A tyrosine on a strand of the target, a metal-sulfur cluster biosynthetic enzyme from Prolixibacteraceae, lay at the heart of this site, its backbone open to hydrogen bonding. The binder was a 125-residue nanobody.

Target sequence: MYNPEMSAMWAYNGTRRITKPEKDQIKMRDINKIKEQISKVMHPAIDCSLVDLGMVQDIELYTDEVLILTFVFPFPNIPIADKLISSVENVVKSQGLEMQYIVRVMKAEEKKNFLKMEKAAWKGGTASCSC

Starting nanobody: DVQLVESGGGSVQAGGSLRLSCAASGKTFRIFAMGWFRQAPGKEREGVAAGLRYTGRTYYADSVKGRFTVSLDNAENTVYLQMNSLKPEDTALYYCAAWRGIDESNPFSEDADYWGQGTQVTVSS

Folding the sequences together gives this model.
Amino acid sequence: MYNPEMSAMWAYNGTRRITKPEKDQIKMRDINKIKEQISKVMHPAIDCSLVDLGMVQDIELYTDEVLILTFVFPFPNIPIADKLISSVENVVKSQGLEMQYIVRVMKAEEKKNFLKMEKAAWKGGTASCSC
Amino acid sequence: DVQLVESGGGSVQAGGSLRLSCAASGKTFRIFAMGWFRQAPGKEREGVAAGLRYTGRTYYADSVKGRFTVSLDNAENTVYLQMNSLKPEDTALYYCAAWRGIDESNPFSEDADYWGQGTQVTVSS
């Protein structure tokens, strides 16, 4: 998508070029660490994370300041949309990043999987999400 | 903070063309999408066109499809609205808007994060 282009731009930083940059020697964010933190955000009513439910997808760094991701909801205008978005945004901001996002509705296959997990983990069910 | 400033409004005869511009300044890295709304006298404000900054995807109201074109210049943090084949019904105050996120099922949400002051477009018959 757009991550490789952003990485190339950062490698040409100032008058001092990094001809053979080591990942540890340049100030670049670790997207896997950021993804791990986001994956801990739980649904308020389902005993499963938003990522495992398929409600947060396509997490990518656009720049060293901006993270872009997609919220995927089972129907338009879900009542808790703002709450879900805020809970993920709080985690993203704790990493020093600005969150940008797309919201879309689940495709049929995504909704089928979501409903299966919701049924298994709703209202404090003992079955955990096998995500 | 982000500030949006519109320009390019004015008066034109029906069938004419105008090009609106909206320049963003400040913390522009916060902008994911930019677009246009309009409000005619005695009517509710309506979405006109919007574009996503990084994907190039665009959205249009049915009433302007084929006549209006939205485009973004990411380097200048500017959104444009090219308005062709203008009709008296297009007379309105045109507002620039910007979003941190966009809902693909309702891309013209009036809860935009940033708004301009508006620029008047008047189309005479």

All structures and effects on binding here are computational predictions, presumably reasonable but not measured. Numbering runs sequentially along each chain, not by an antibody scheme.

That tyrosine, target Y101, and nearby V103 paired backbone to backbone with the binder's CDR3 loop. CDR1 lay against target V66, I68, E98 and Q100, and CDR2 reached target Y62. Each candidate was made by changing the incumbent, the best binder so far.

The first candidate combined R100L and D103E in CDR3. Binder R100 had formed salt bridges with target E89 and E98, near K93, and bonded to the Y101 backbone; binder D103 had rested on target V103. The pair was predicted to impair binding greatly. No reliable pose emerged, perhaps because leucine offered the glutamates no positive charge.

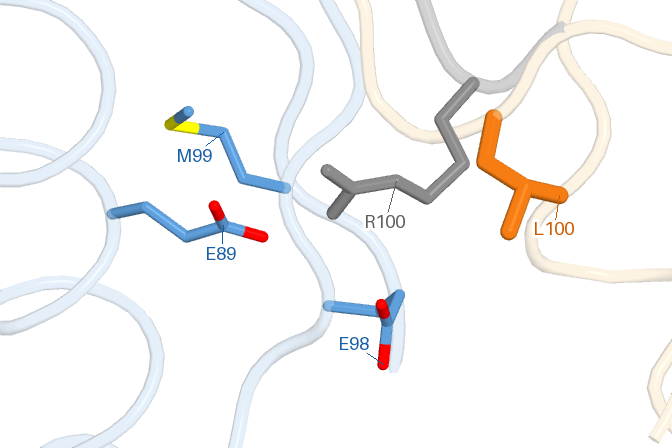
R100L overlaid on the earlier pose, with the old side chain gray, the new one orange, and target E89, E98 and M99 blue. In every panel, a dashed line is a polar contact in that particular model; the discussion ignores those that don't recur across predictions.

Y54F removed the hydroxyl from the CDR2 ring lying against target Y62, while R100S replaced the arginine bridging target E89 and E98. This variant was predicted to bind far less tightly than the incumbent. It could not be placed with confidence. Losing the charge seemed the likelier cause, since phenylalanine preserved the ring.

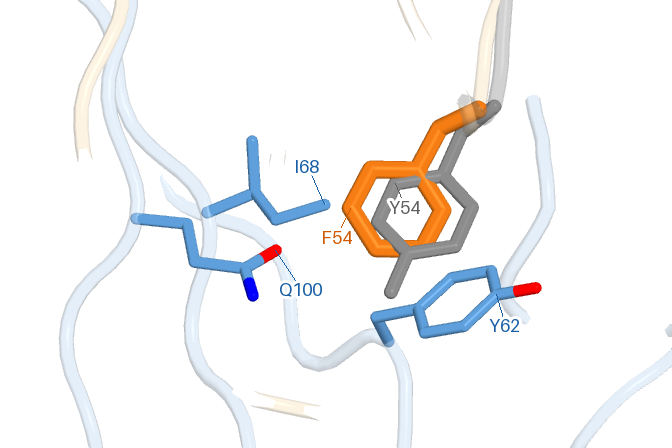
Y54F overlaid on the earlier pose, beside target Y62, I68 and Q100.

F29Y added a hydroxyl to the CDR1 ring touching target V66 and E98, and R100E reversed the charge facing target E89 and E98. The expected effect was much weaker binding. The model found no convincing complex; repulsion between glutamates was a plausible reason, though F29Y may have contributed.

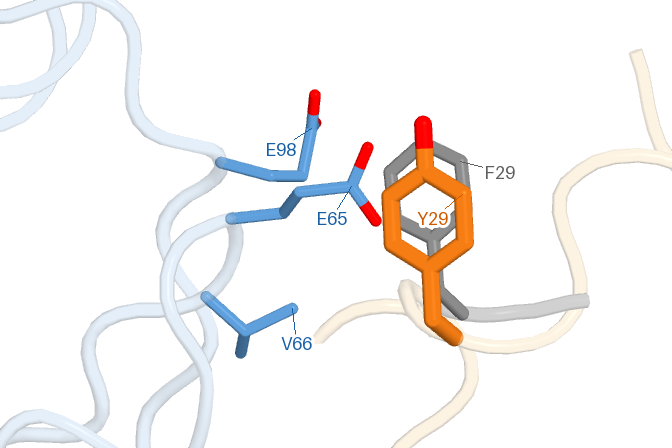
F29Y overlaid on the earlier pose, beside target E65, V66 and E98.

F32S shrank a CDR1 residue that had covered target I68, Q100 and I102, and D103F put a ring where aspartate had met target V103. Together they were computed to weaken binding severely. The pose became uncertain, suggesting that serine left a partly nonpolar patch uncovered or that CDR3 depended on its aspartate.

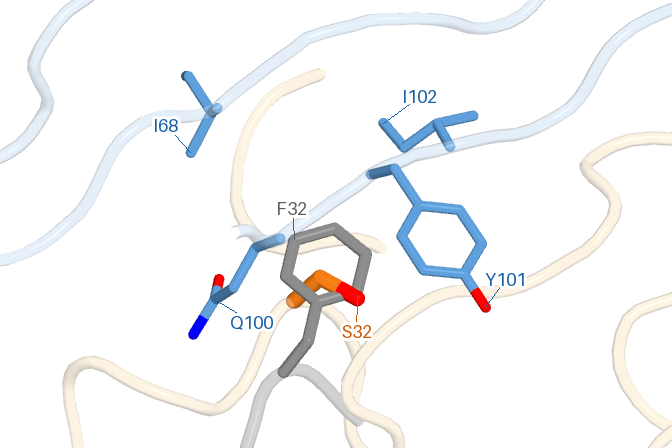
F32S with target I68, Q100, Y101 and I102.

Y54R replaced the ring on target Y62, and R100K exchanged the arginine at target E89 and E98 for lysine. The variant was expected to bind more tightly and became the incumbent. In a shifted pose, binder R54 formed a salt bridge with target E60 and lay along Y62 and I68. Binder K100 gave up target E98 but retained the E89 bridge and Y101 backbone bond. Arginine's long stem and charged tip plausibly suited the patch opposite CDR2, although neither change was tested alone.

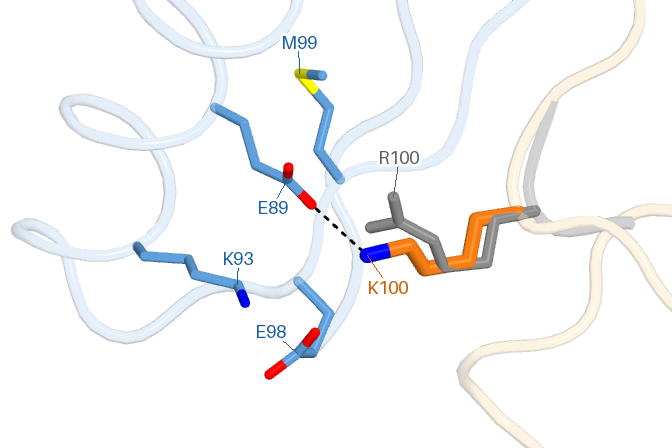
R100K with target E89, K93, E98 and M99.

With R54 and K100 carried forward, R30N removed a CDR1 salt bridge to target E98, and I102L altered the CDR3 residue whose backbone paired with target Y101 and V103. Predicted binding became far weaker. No dependable pose remained. Isoleucine favors an extended backbone more than leucine does, so strand pairing may have suffered, but the lost charge could also have mattered.

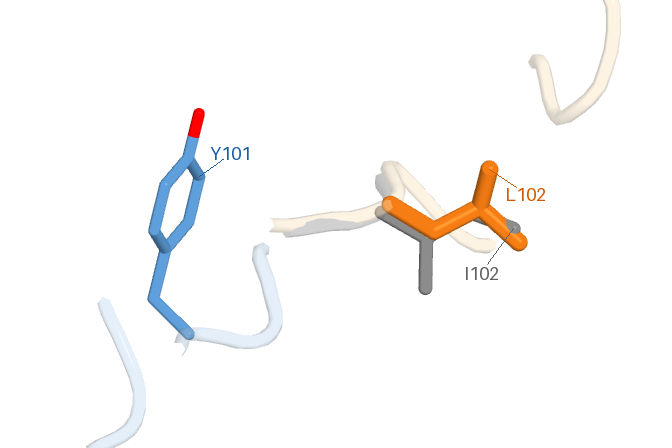
I102L with target Y101.

F29R and F32K put positive charges in place of the CDR1 rings, the former on target V66 and E98, the latter on target I68, Q100 and I102. These changes were expected to impair binding badly. The nanobody had no clear placement, which suggested that nearby acidic residues could not make up for lost nonpolar packing.

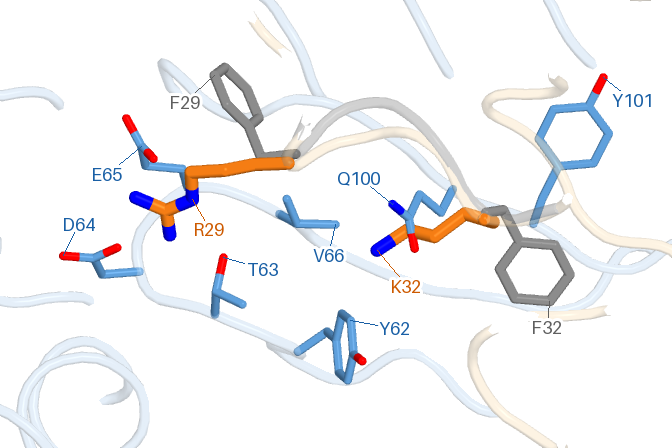
F29R and F32K overlaid on the earlier pose, near target Y62, E65, V66 and Q100.

F29H tried a polar ring at the contact with target V66 and E98, again with F32K at the patch around target Q100. This candidate was modelled as binding much less tightly than the incumbent. It too lacked a trustworthy pose. The shared lysine, costly to bury, was a natural suspect, but both candidates had also lost binder F29.

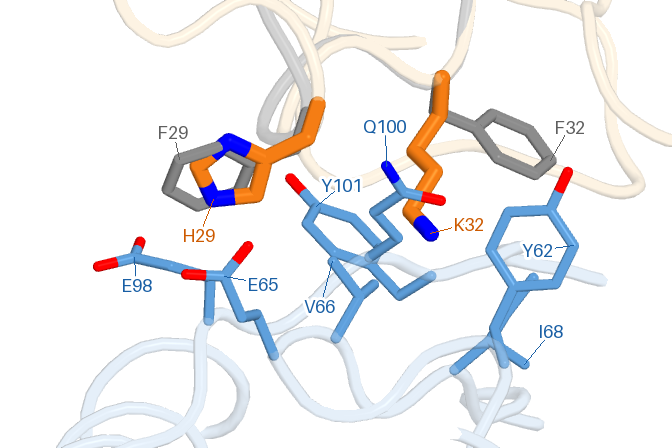
F29H and F32K overlaid on the earlier pose, near target V66, I68, E98 and Q100.

D103I made the residue on target V103 nonpolar, and E104D shortened one that had leaned on target I102 and bonded to the V103 backbone. The expected result was a large loss of binding. No settled arrangement was found. Aspartate reaches less far than glutamate and is less suited to strands, and isoleucine may have reshaped the loop.

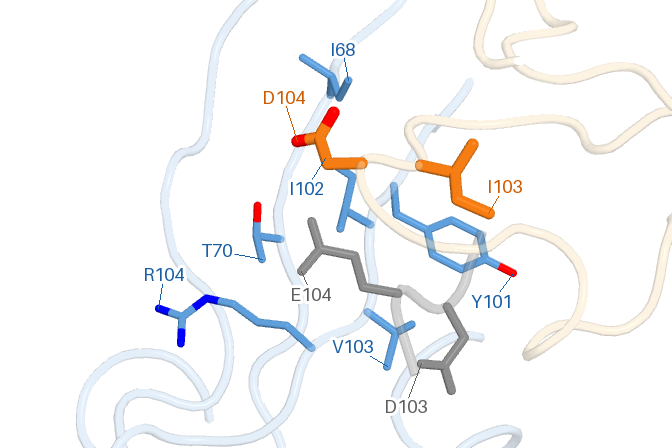
D103I and E104D overlaid on the earlier pose, near target Y101, I102, V103 and R104.

R54L replaced the arginine spanning target E60, Y62 and I68, while G101F enlarged a CDR3 glycine that had only grazed target Y101. The combination cut predicted binding sharply. Its pose was unresolved. Leucine could not form the salt bridge, and a ring amid the backbone-paired residues may have crowded the target strand.

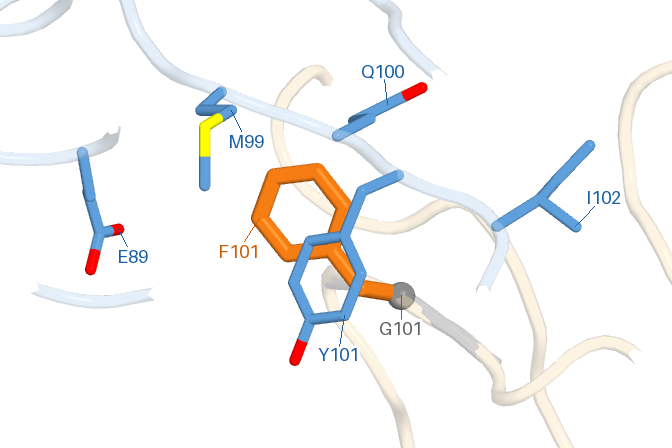
G101F overlaid on the earlier pose, near target E89, M99, Q100, Y101 and I102.

I31T and F32Y brought hydroxyls into CDR1, where I31 had made a backbone hydrogen bond to target Q100 and F32 had covered target I68, Q100 and I102. The variant was computed to bind less tightly than the incumbent. The pose moved: binder T31 kept the bond and met target V66, but binder Y32 scarcely reached target Q100. Binder L52 and R57 picked up target I102, while binder F29 lost its packing and backbone bond. Dislodging CDR1 apparently cost more than the new contacts returned.

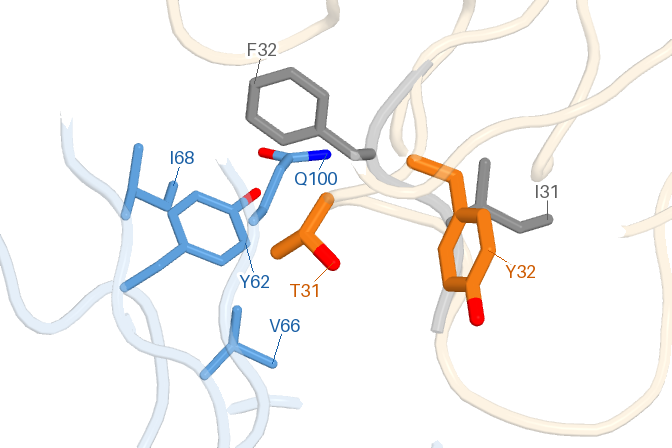
I31T and F32Y with target Y62, V66, I68 and Q100, the old binder overlaid on the new pose.

R30K altered the residue salt-bridged to target E98, and F32L replaced the ring over target I68, Q100 and I102. The predicted effect was stronger binding, and both changes were carried forward. Binder K30 touched target E98 without a salt bridge, binder L32 retained only target Q100, and binder F29 gained target E65. These contacts did not readily explain the gain, though a smaller nonpolar residue may have let CDR1 settle more comfortably.

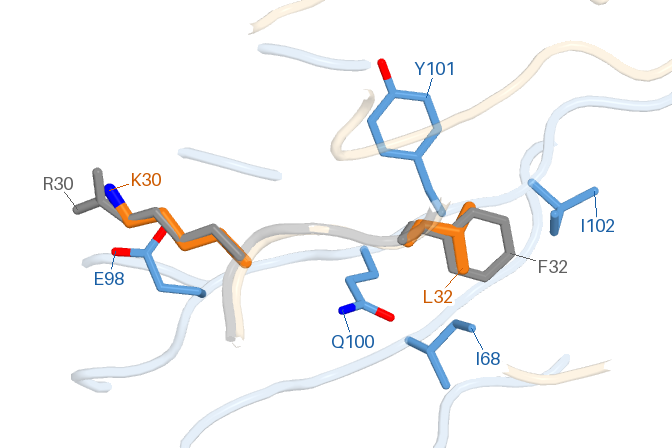
R30K and F32L with target I68, E98, Q100, Y101 and I102.

L32H changed the leucine now resting on target Q100, and G101M lengthened the glycine skimming target Y101. They were computed to impair binding heavily. The model could not position the nanobody reliably. Histidine may have been too polar for its patch, or methionine too large for the space beside the strand.

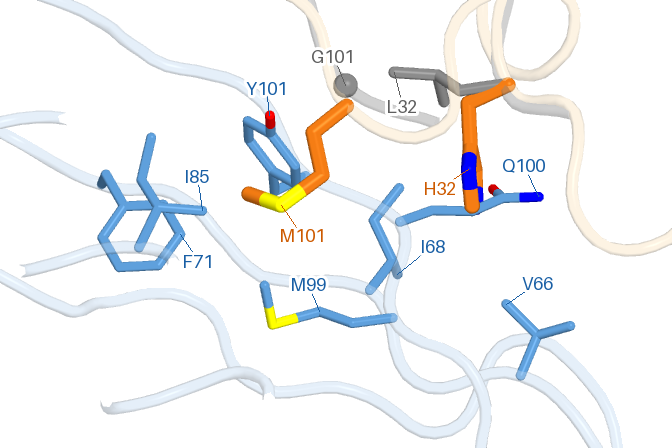
L32H and G101M overlaid on the earlier pose, near target V66, I68, M99, Q100 and Y101.

R54V and K100H replaced the binder's salt-bridge partners for target E60 and E89, respectively. This variant was predicted to hold the target far less tightly. Binder V54 still touched target Y62 and I68, and binder H100 kept the backbone bond to target Y101, but both bridges vanished. CDR1 also lost F29's contact with target E65 and K30's with target E98. Packing and backbone pairing seemed insufficient without the charges, histidine being mostly neutral.

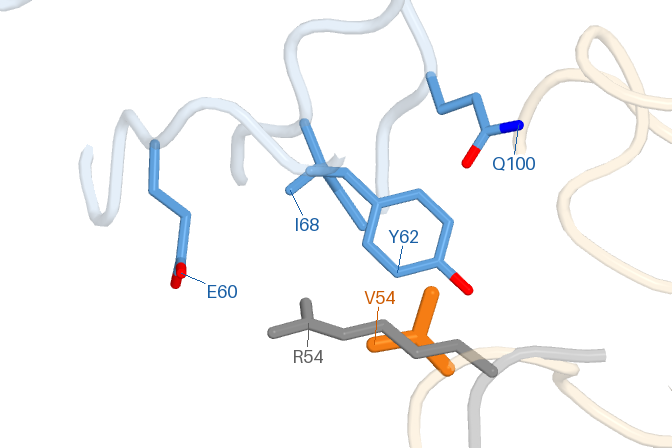
R54V with target E60, Y62, I68 and Q100.

S109E and E110L lay farther along CDR3, where neither original residue had made lasting contact with the target. Modelled binding became stronger, and this candidate took over as the incumbent. Binder L110 settled on target V103, and binder E109 brushed target N77. Binder I102 and E104 gained packing against target I102 and R104, respectively, while binder D103 eased away from target V103. Covering a valine with leucine was a plausible benefit, though the changes were not separated.

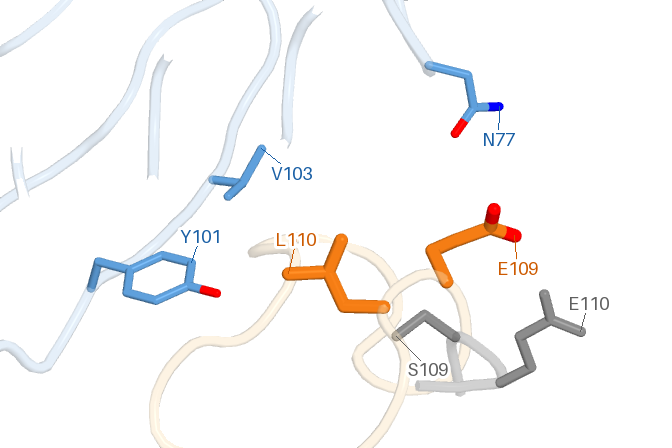
S109E and E110L with target N77, Y101 and V103, the old binder overlaid on the new pose.

G101A and D103S changed residues that had only lightly touched target Y101 and V103, respectively. The pair was predicted to reduce binding greatly. Binder A101 pressed against target Y101 and binder S103 stayed marginal, but binder K100 lost its bridge to target E89 and binder L110 left target V103. A backbone bond from binder K30 to target Q100 did not compensate. Either the added methyl or the missing aspartate may have distorted CDR3.

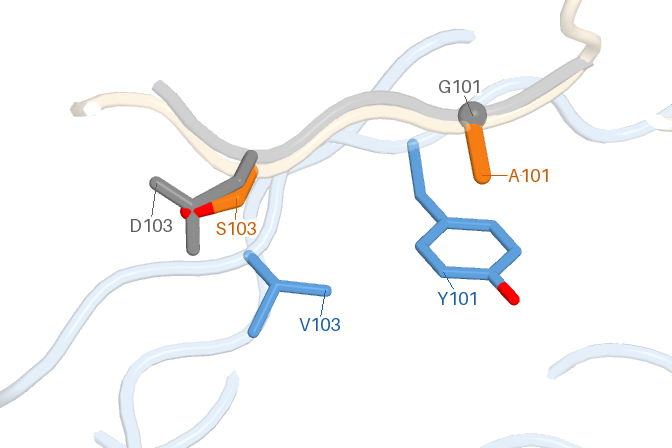
G101A and D103S with target Y101 and V103, the old binder overlaid on the new pose.

T55N in CDR2 and Y114Q in CDR3 replaced residues with no persistent target contact. The variant was expected to bind about as tightly as the incumbent, which was retained. Neither new residue engaged the target, consistent with peripheral positions. Elsewhere, binder K100 gained packing on target Y101 and binder L110 lost target V103.

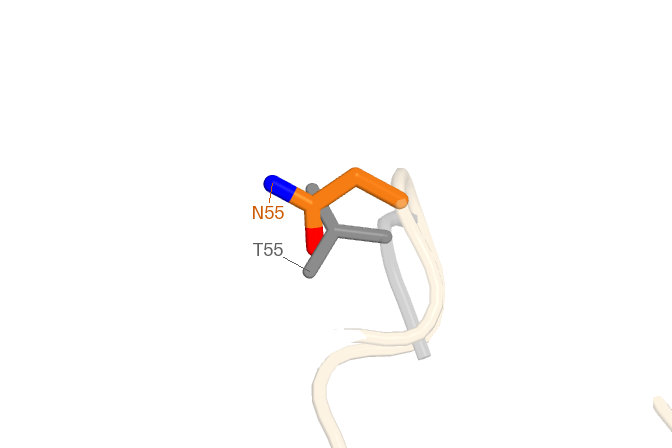
T55N, with no target residue close enough to be drawn.

The best design carried R30K, F32L, Y54R, R100K, S109E and E110L. It was predicted to bind far better than the starting nanobody, with a confidently modelled interface.

Final nanobody: DVQLVESGGGSVQAGGSLRLSCAASGKTFKILAMGWFRQAPGKEREGVAAGLRRTGRTYYADSVKGRFTVSLDNAENTVYLQMNSLKPEDTALYYCAAWKGIDESNPFELDADYWGQGTQVTVSS

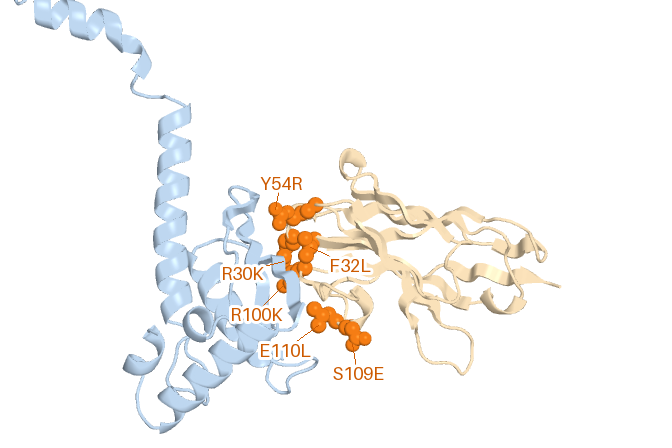
The whole final complex, with the target pale blue, the binder pale orange and side chains that differ from the start as orange spheres.

Because changes always came in pairs, preferences at single positions remained inferences. The predictions favored a binder whose CDR3 backbone, at positions 100, 102 and 104, paired with target Y101 and V103, supported by positive side chains: arginine at binder 54 for target E60, Y62 and I68, and lysine at binder 100 for target E89. In CDR1 they favored phenylalanine at 29 against target E65, V66 and E98, lysine at 30 beside target E98, and a nonpolar residue such as leucine at 32, with the backbone of binder F29 and I31 bonding to target Q100. Leucine at binder 110, introduced alongside E109, supplied nonpolar cover for target V103.

The predictions argued against removing the binder's positive charges at 54 and 100, putting polar or charged groups at 29 or 32, and adding any side chain at 101. They also favored leaving binder I102, D103 and E104 intact. Even D103, which ended with little direct contact, was never replaced without a large predicted loss of binding.